User: The target is a HIT domain-containing protein from unclassified Chloroflexota.

Target sequence: MGLSSLRGDRAVRCRLVGSDCQICAKHRGEGPLGGELVTRIDGFWIYHAPAGKDGLASLGHLLIESDRHAPYLDNLNKTEAAALGRLRTRLAGALRAELAVEQVFAAVIGRGIAHFHEHVFARHAGTPDDVPWHLSDEAAPRADRAAVTELARRLGQRLTTT

Starting nanobody, numbered sequentially along the chain: QVQLVESGGGLVQPGGSLRLSCVASGFTDDNWVMNWFRQAPGKEREFVAGVNRLLGLTYYADSVKGRFTVSRDDAKNTVYLQMNSLKPEDTGVYYCKRSVFLSSDSLWGQGTQVTVSS

Modelled complex:
Amino acid sequence: MGLSSLRGDRAVRCRLVGSDCQICAKHRGEGPLGGELVTRIDGFWIYHAPAGKDGLASLGHLLIESDRHAPYLDNLNKTEAAALGRLRTRLAGALRAELAVEQVFAAVIGRGIAHFHEHVFARHAGTPDDVPWHLSDEAAPRADRAAVTELARRLGQRLTTT
Amino acid sequence: QVQLVESGGGLVQPGGSLRLSCVASGFTDDNWVMNWFRQAPGKEREFVAGVNRLLGLTYYADSVKGRFTVSRDDAKNTVYLQMNSLKPEDTGVYYCKRSVFLSSDSLWGQGTQVTVSS
Repeated sequence: MGLSSLRGDRAVRCRLVGSDCQICAKHRGEGPLGGELVTRIDGFWIYHAPAGKDGLASLGHLLIESDRHAPYLDNLNKTEAAALGRLRTRLAGALRAELAVEQVFAAVIGRGIAHFHEHVFARHAGTPDDVPWHLSDEAAPRADRAAVTELARRLGQRLTTT
Repeated sequence: QVQLVESGGGLVQPGGSLRLSCVASGFTDDNWVMNWFRQAPGKEREFVAGVNRLLGLTYYADSVKGRFTVSRDDAKNTVYLQMNSLKPEDTGVYYCKRSVFLSSDSLWGQGTQVTVSS
């Protein structure tokens, strides 16, 4: 697919003020950002979020990243916005089907990198009641690479067979 | 070089007060979370209190609500834990843990001992 092909007039160059965009680089298989690819669907890349330096990840923390370099939520075009709405719901359902989940949250923050991404993360069943909602991901089971890879594989199958 | 240093622990009688400090250096992010945990001998590390800078929230475990207060001084890159009405069950090593909100990367301090005994 060429640089100016499908959404040409809305395409954004993959560069930030004097530096390369780290999420665009990630999509090319380059740079320091990690994560386990779930699938590419409807103009987005779906990842499981990367492990920390201890080699463990918060199980069930997903990232929806735009394929096009759209910096912020309000930069998504109509097609992308509609697809995002469906994807977050499908991902919440997939997480609930694969994990014992009390609730799924979604958040768009983006203070560090101006390339659209949305967090979709689980509050696992058994999380103590006094853990605040915004720490649900921190309280998640810490998963090794094998567990993350298997979850990503199963989520990908669900998203691509529907 | 990134570091977290806790200080302010000590020996105190029941009903007393202590203020712990957690000083962060070498960090540049502004969407951080700083949580206090404690660990009594033979027990698992447990959450005590914390602050989510991005959301502007402070929050507490039920066992410390009304007795402990988290505060911060951003100019000094410091988070404080004011501990009042201390009880023997508050005894343990207190750790600060810093992370970026919704990131698996985090860093623990080395801990400071709090002992509450008569």

Model: All structures and binding outcomes discussed here come from computation, not from laboratory measurement.

User: The first variant changes the binder's D to R at position 30, L to M at 102 and S to D at 104. What happens?

Model: D30, in CDR1, forms a salt bridge with the target's R111. In CDR3, L102 packs against the target's H119, F121 and D137, while S104 touches its A51 and hydrogen-bonds to its S58 backbone. The variant is predicted to diminish binding sharply, and no reliable pose emerges. Putting arginine opposite R111 plausibly turns attraction into repulsion, though any of the three replacements could contribute.

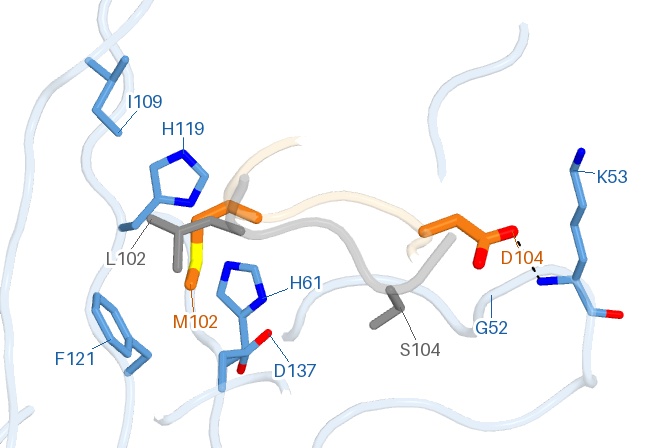
L to M at 102 and S to D at 104 are shown near the target's G52, K53, H119 and F121, with old side chains gray, new ones orange and target residues blue. Throughout, dashed lines are the polar contacts of just the one model drawn; the text follows the consensus of the predictions, so the two can differ.

User: What about S to G at position 103?

Model: S103, in CDR3, has no lasting contact with the target. Glycine is predicted to boost binding, making this the best design so far. G103 has no lasting contact either, but the binder's V33 now packs on the target's L135, and its L102 reaches the target's H61. Glycine allows more backbone conformations, which may let the loop settle more closely.

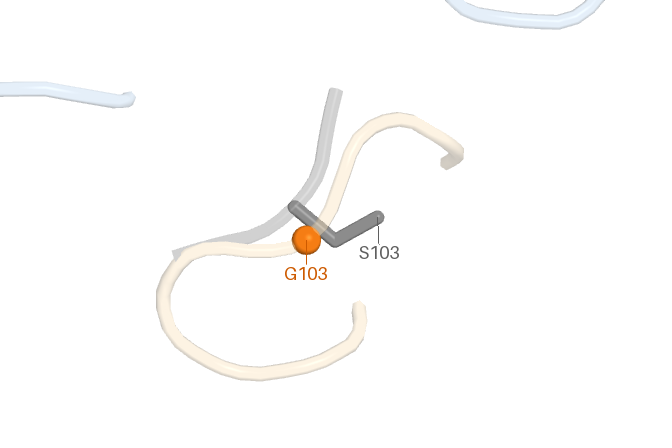
S to G at 103 is shown, with no target residue near enough to draw.

User: Keeping G103, what if we try D to Q at position 30, S to G at 99 and S to L at 104?

Model: D30 pairs with the target's R111, S99 in CDR3 hydrogen-bonds to its E138, and S104 now hydrogen-bonds to its P50 backbone. This combination is predicted to diminish binding greatly, leaving no dependable pose. It removes a charge and two hydroxyl groups, so the loss of several polar links is a likely cause.

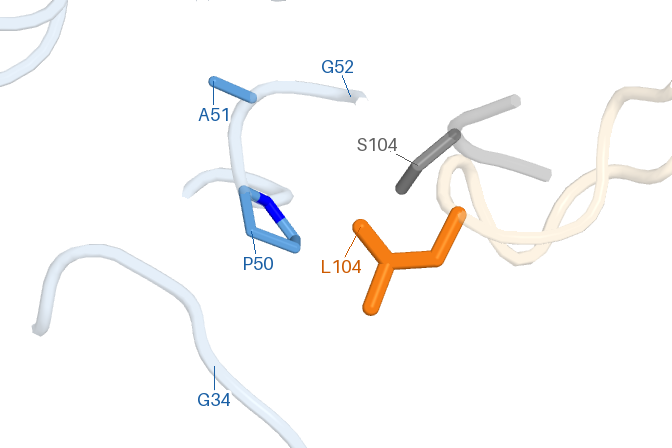
S to L at 104 is shown beside the target's P50, A51 and G52.

User: And L to I at positions 54 and 55, with F to I at 101?

Model: In CDR2, L54 lies against the target's I109 and R111, and L55 against its W133 and H134. F101, in CDR3, meets the target's I109 and H134. A large drop in binding is predicted, with no trustworthy pose. All three positions stay hydrophobic, so shape may matter: isoleucine branches close to the backbone and lacks phenylalanine's flat ring.

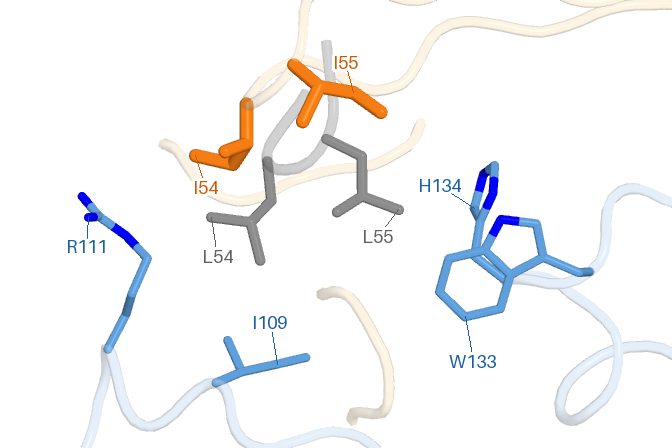
L to I at 54 and 55 is shown with the target's I109, R111, W133 and H134.

User: How does G to N at position 56 fare alongside F to W at 101?

Model: G56, in CDR2, makes no steady contact, while F101 rests on the target's I109 and H134. The pair is predicted to boost binding and is carried forward. W101 keeps both contacts, adds the target's W133 and hydrogen-bonds to its H134 backbone. N56 forms no steady contact, and the binder's L54 and L57 lose packing on the target's I109 and H134, respectively. Tryptophan's larger ring and NH donor offer a plausible explanation, though its effect is not separated from that of N56.

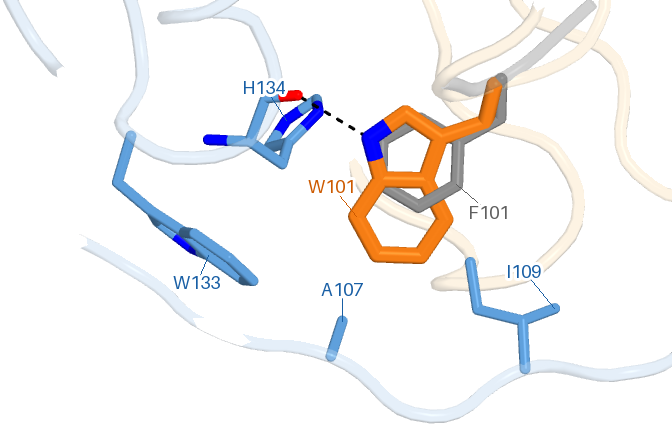
F to W at 101 is shown among the target's A107, I109, W133 and H134.

User: What does V to F at position 33 do?

Model: V33, in CDR1, packs against the target's L135. This replacement alone is predicted to diminish binding severely, and the complex cannot be placed with confidence. The space beside L135 probably fits valine but not a bulky ring.

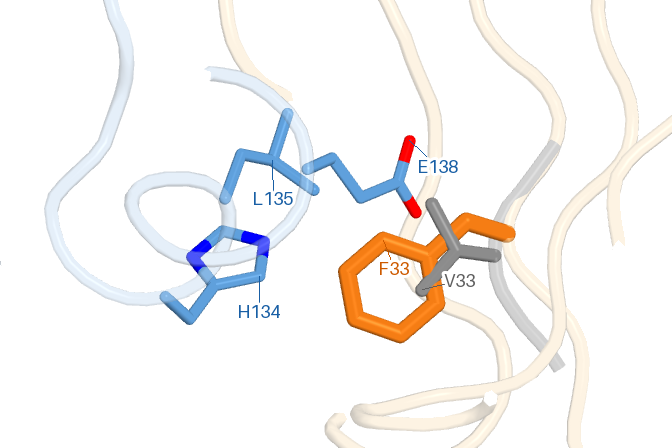
V to F at 33 is shown near the target's H134, L135 and E138.

User: Suppose we combine D to N at position 30, V to L at 33 and L to Y at 102.

Model: D30 pairs with the target's R111, V33 touches its L135, and L102 nestles among its H61, H119, F121 and D137. Together the replacements are predicted to diminish binding greatly, again without a reliable pose. Asparagine gives up the charge, while leucine and tyrosine may crowd snug sites. Their separate effects are unknown.

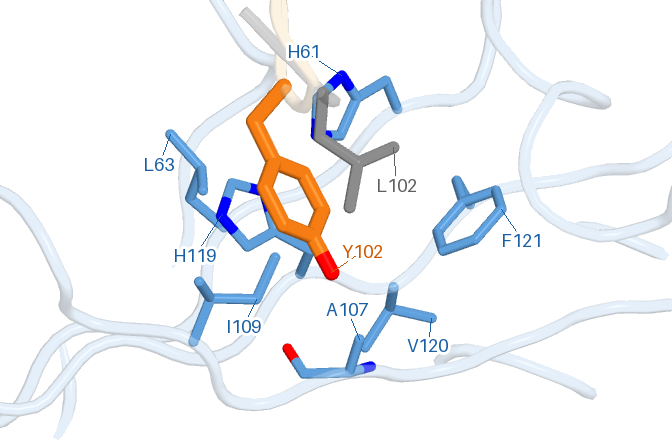
L to Y at 102, overlaid on the earlier design's pose, is shown with the target's H61, H119 and F121.

User: What follows from N to D at position 31, L to T at 57 and L to Y at 107?

Model: N31, in CDR1, only grazes the target's I109 and R111, and L57, in CDR2, brushes its H134. L107, in CDR3, has no lasting contact. This variant is predicted to boost binding and becomes the best design so far. D31 packs on the target's R111, Y107 both packs on and hydrogen-bonds to its K53, and T57 still just brushes H134. An acid suits arginine's positive charge, and tyrosine offers lysine a ring and a hydroxyl, so both may help.

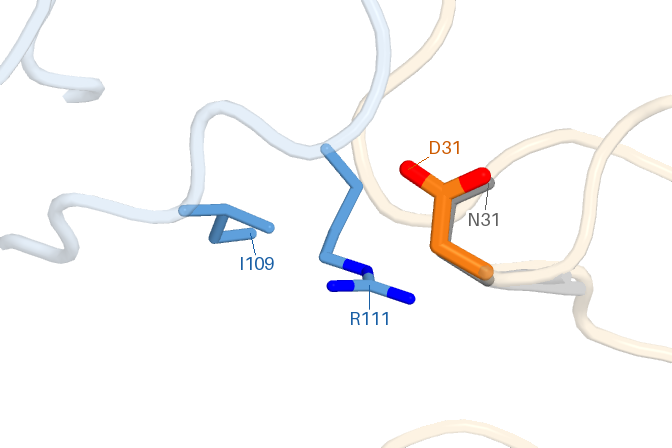
N to D at 31 is shown beside the target's I109 and R111.

User: From there, what about L to P at position 54 and W to F at 101?

Model: L54 packs on the target's R111, and W101 covers its I109, W133 and H134, with a hydrogen bond to the H134 backbone. The variant is predicted to diminish binding substantially. P54 has no steady contact, and F101 loses W133 and the hydrogen bond. The salt bridge to R111 passes from the binder's D30 to D31, while its L55 and T57 gain packing on the target's W133 and H134, respectively. Those gains apparently cannot offset the losses, and proline may also distort CDR2.

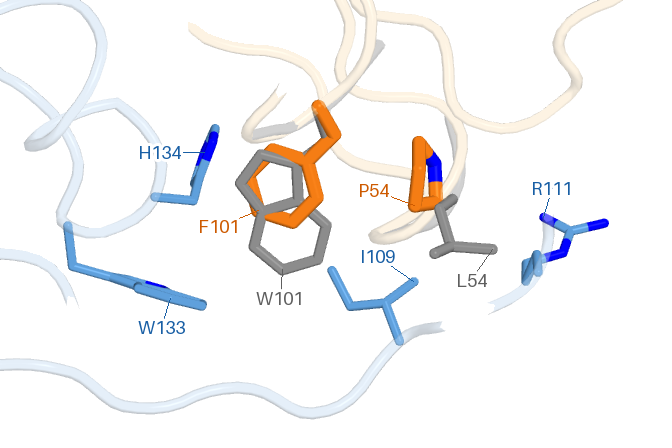
W to F at 101 and L to P at 54 are shown with the target's I109, R111, W133 and H134.

User: And N to F at position 52 with W to F at 101?

Model: N52, in CDR2, packs on and hydrogen-bonds to the target's H134, whose backbone bonds to W101. Predicted binding falls steeply. Both phenylalanines pack on the target's W133 and H134, but neither supplies a hydrogen bond, and the binder's N35 loses its bond to the target's E138. Packing alone seems a poor substitute for these polar links.

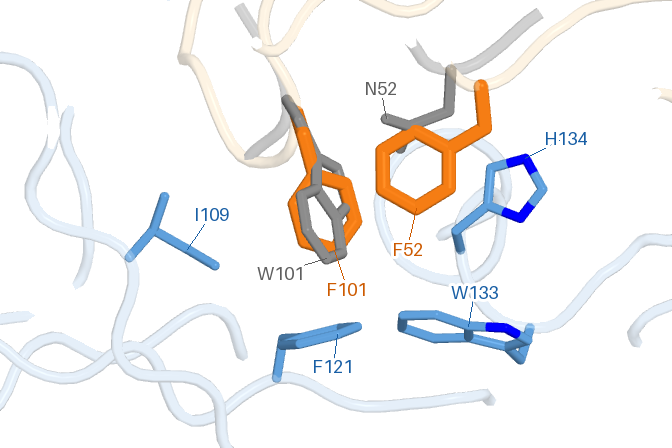
W to F at 101 and N to F at 52 are shown with the target's I109, F121, W133 and H134.

User: What if N to F at position 52 is made by itself?

Model: N52's contacts with the target's H134 are then the only ones directly altered. Even so, the replacement is predicted to diminish binding greatly. F52 packs on H134 without a hydrogen bond. The binder's W101 gains the target's A107, but its L54 and L55 lose their packing on R111 and H134, respectively. Either the missing bond or the added bulk could be responsible.

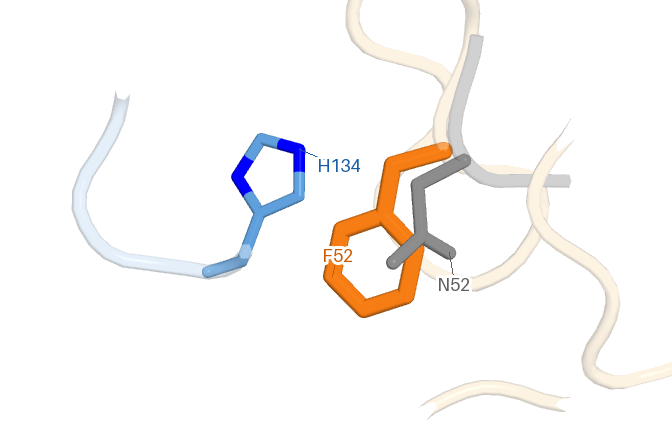
N to F at 52 is shown against the target's H134.

User: How about N to V at position 52?

Model: Valine is close in size to the asparagine that bonds to the target's H134. It too is predicted to diminish binding strongly. V52 still packs on H134, but the hydrogen bond disappears, as does the packing of the binder's Y59 on that histidine. Since small and large hydrophobic residues both fare poorly, the hydrogen bond probably matters.

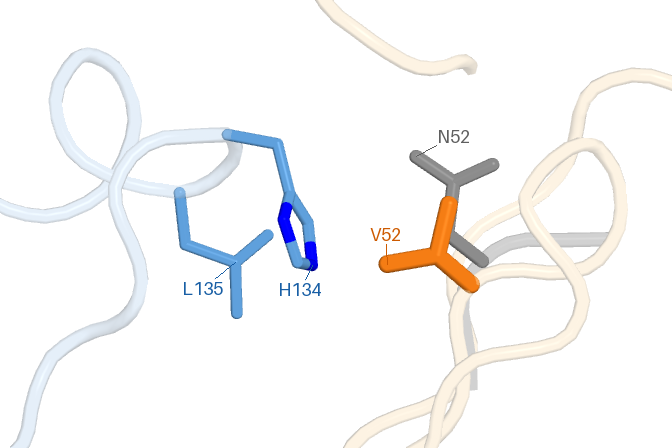
N to V at 52 is shown near the target's H134 and L135.

User: What comes of K to H at position 97, W to E at 101 and D to E at 105?

Model: In CDR3, K97 forms a salt bridge with the target's E138, W101 covers its I109, W133 and H134, and D105 packs on its K53 and bonds to that residue's backbone. The set is predicted to diminish binding heavily, and the pose shifts. H97 merely packs on E138, and E105 has no steady contact. E101 hydrogen-bonds to the target's H117, H119 and G110 backbone but leaves W133 and H134. The new bonds seemingly cannot repay the lost salt bridge and aromatic packing.

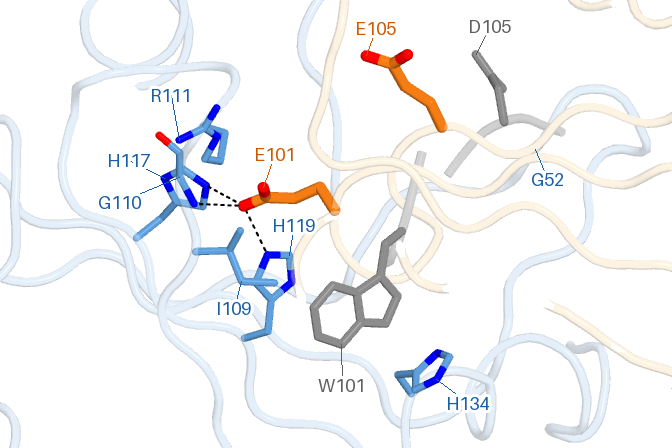
W to E at 101 and D to E at 105 are shown with the target's G52, I109, H117, H119 and H134.

User: What about N to Y at position 35 and N to D at 52?

Model: N35, in CDR1, hydrogen-bonds to the target's E138, and N52 to its H134. A large loss of binding is predicted. Y35 packs on the target's L135 and E138 without that bond, while D52 hardly reaches H134. Aspartate matches asparagine's size but lacks its donor group, which may be what this site needs, although Y35 could also explain the loss.

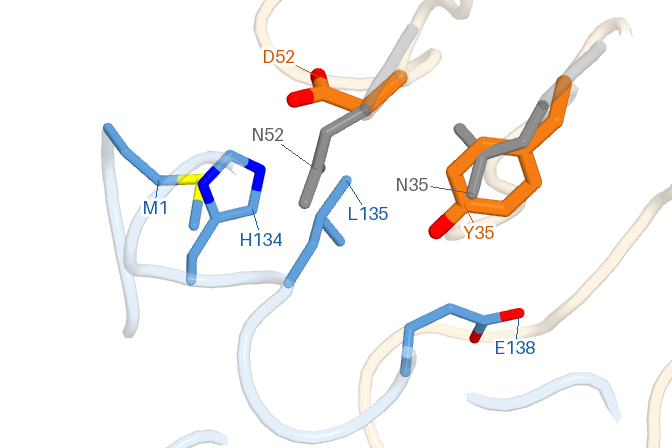
N to Y at 35 and N to D at 52 are shown with the target's H134, L135 and E138.

User: And D to L at position 30, D to Q at 31 and S to D at 104?

Model: Both CDR1 aspartates engage the target's R111, while S104 packs on its P50 and bonds to that backbone. These replacements are predicted to diminish binding considerably. L30 and Q31 only skim R111. D104 still packs on P50, but its hydrogen bond now runs backbone to backbone with the target's G52. Removing both negative charges beside the arginine is a plausible cause, though D104 may contribute.

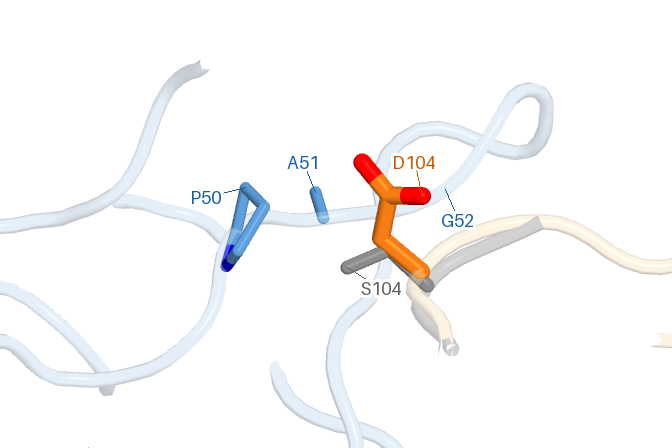
S to D at 104 is shown beside the target's P50, A51 and G52.

User: What does Y to G at position 107 do?

Model: Y107 packs on and hydrogen-bonds to the target's K53. Glycine is predicted to diminish binding drastically, with no credible pose. This suggests the tyrosine contact matters, although glycine could also loosen the base of CDR3.

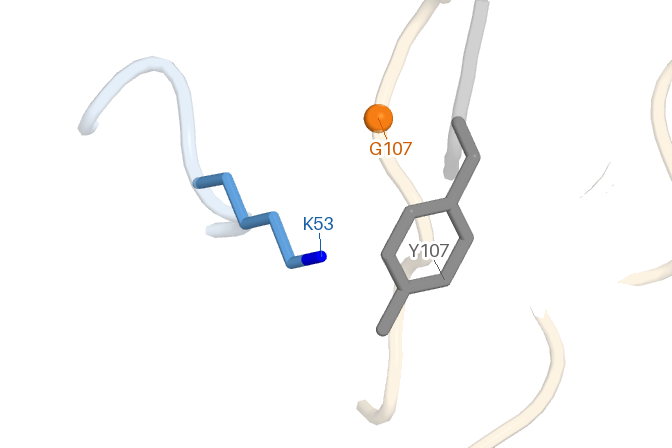
Y to G at 107 is shown next to the target's K53.

User: And K to D at position 97?

Model: K97 forms the salt bridge with the target's E138. Reversing its charge is predicted to diminish binding sharply, and no reliable pose remains. Two acids would now face each other, so repulsion is the likely reason.

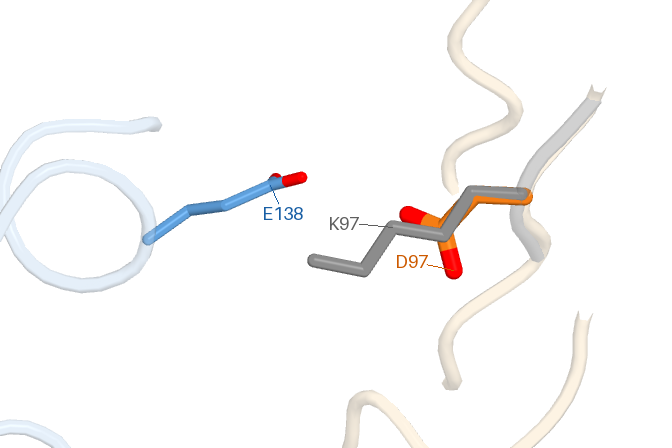
K to D at 97, overlaid on the earlier design's pose, is shown with the target's E138.

User: Which design is best overall, and what does this target want?

Model: The best design carries N to D at 31, G to N at 56, L to T at 57, F to W at 101, S to G at 103 and L to Y at 107. It is predicted to bind far better than the start, with a confidently modelled interface.

Final sequence: QVQLVESGGGLVQPGGSLRLSCVASGFTDDDWVMNWFRQAPGKEREFVAGVNRLLNTTYYADSVKGRFTVSRDDAKNTVYLQMNSLKPEDTGVYYCKRSVWLGSDSYWGQGTQVTVSS

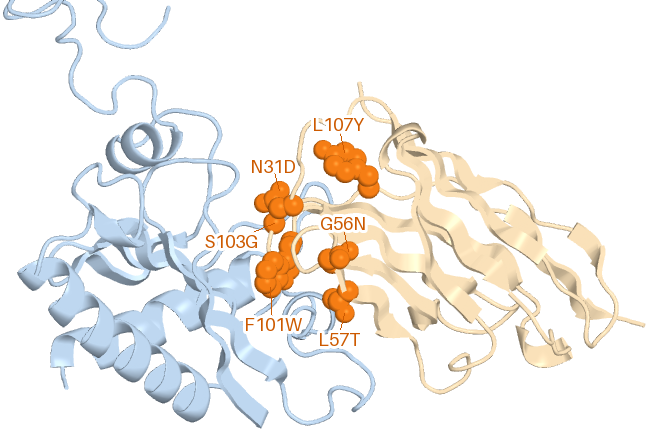
The final complex is shown with the target pale blue, the binder pale orange and side chains that differ from the start as orange spheres.

The predictions favor complementary charges: the binder's D30 and D31 beside the target's R111, and its K97 opposite the target's E138, which also bonds to the binder's N35. Around the target's H134, they favor packing combined with hydrogen bonds from the binder's N52 and W101, with its L55 and Y59 packing alongside.

In CDR3, they favor leucine at 102 against the target's H61, H119 and F121, flexible glycine at 103, serine at 104 by the target's P50, and aspartate at 105 and tyrosine at 107 against its K53.

Single replacements argue against a bulky ring at binder position 33, hydrophobic residues at 52, an acid at 97 and glycine at 107. The predictions also disfavor removing the acid at 30 or shrinking the ring at 101, though that evidence comes only from combined replacements.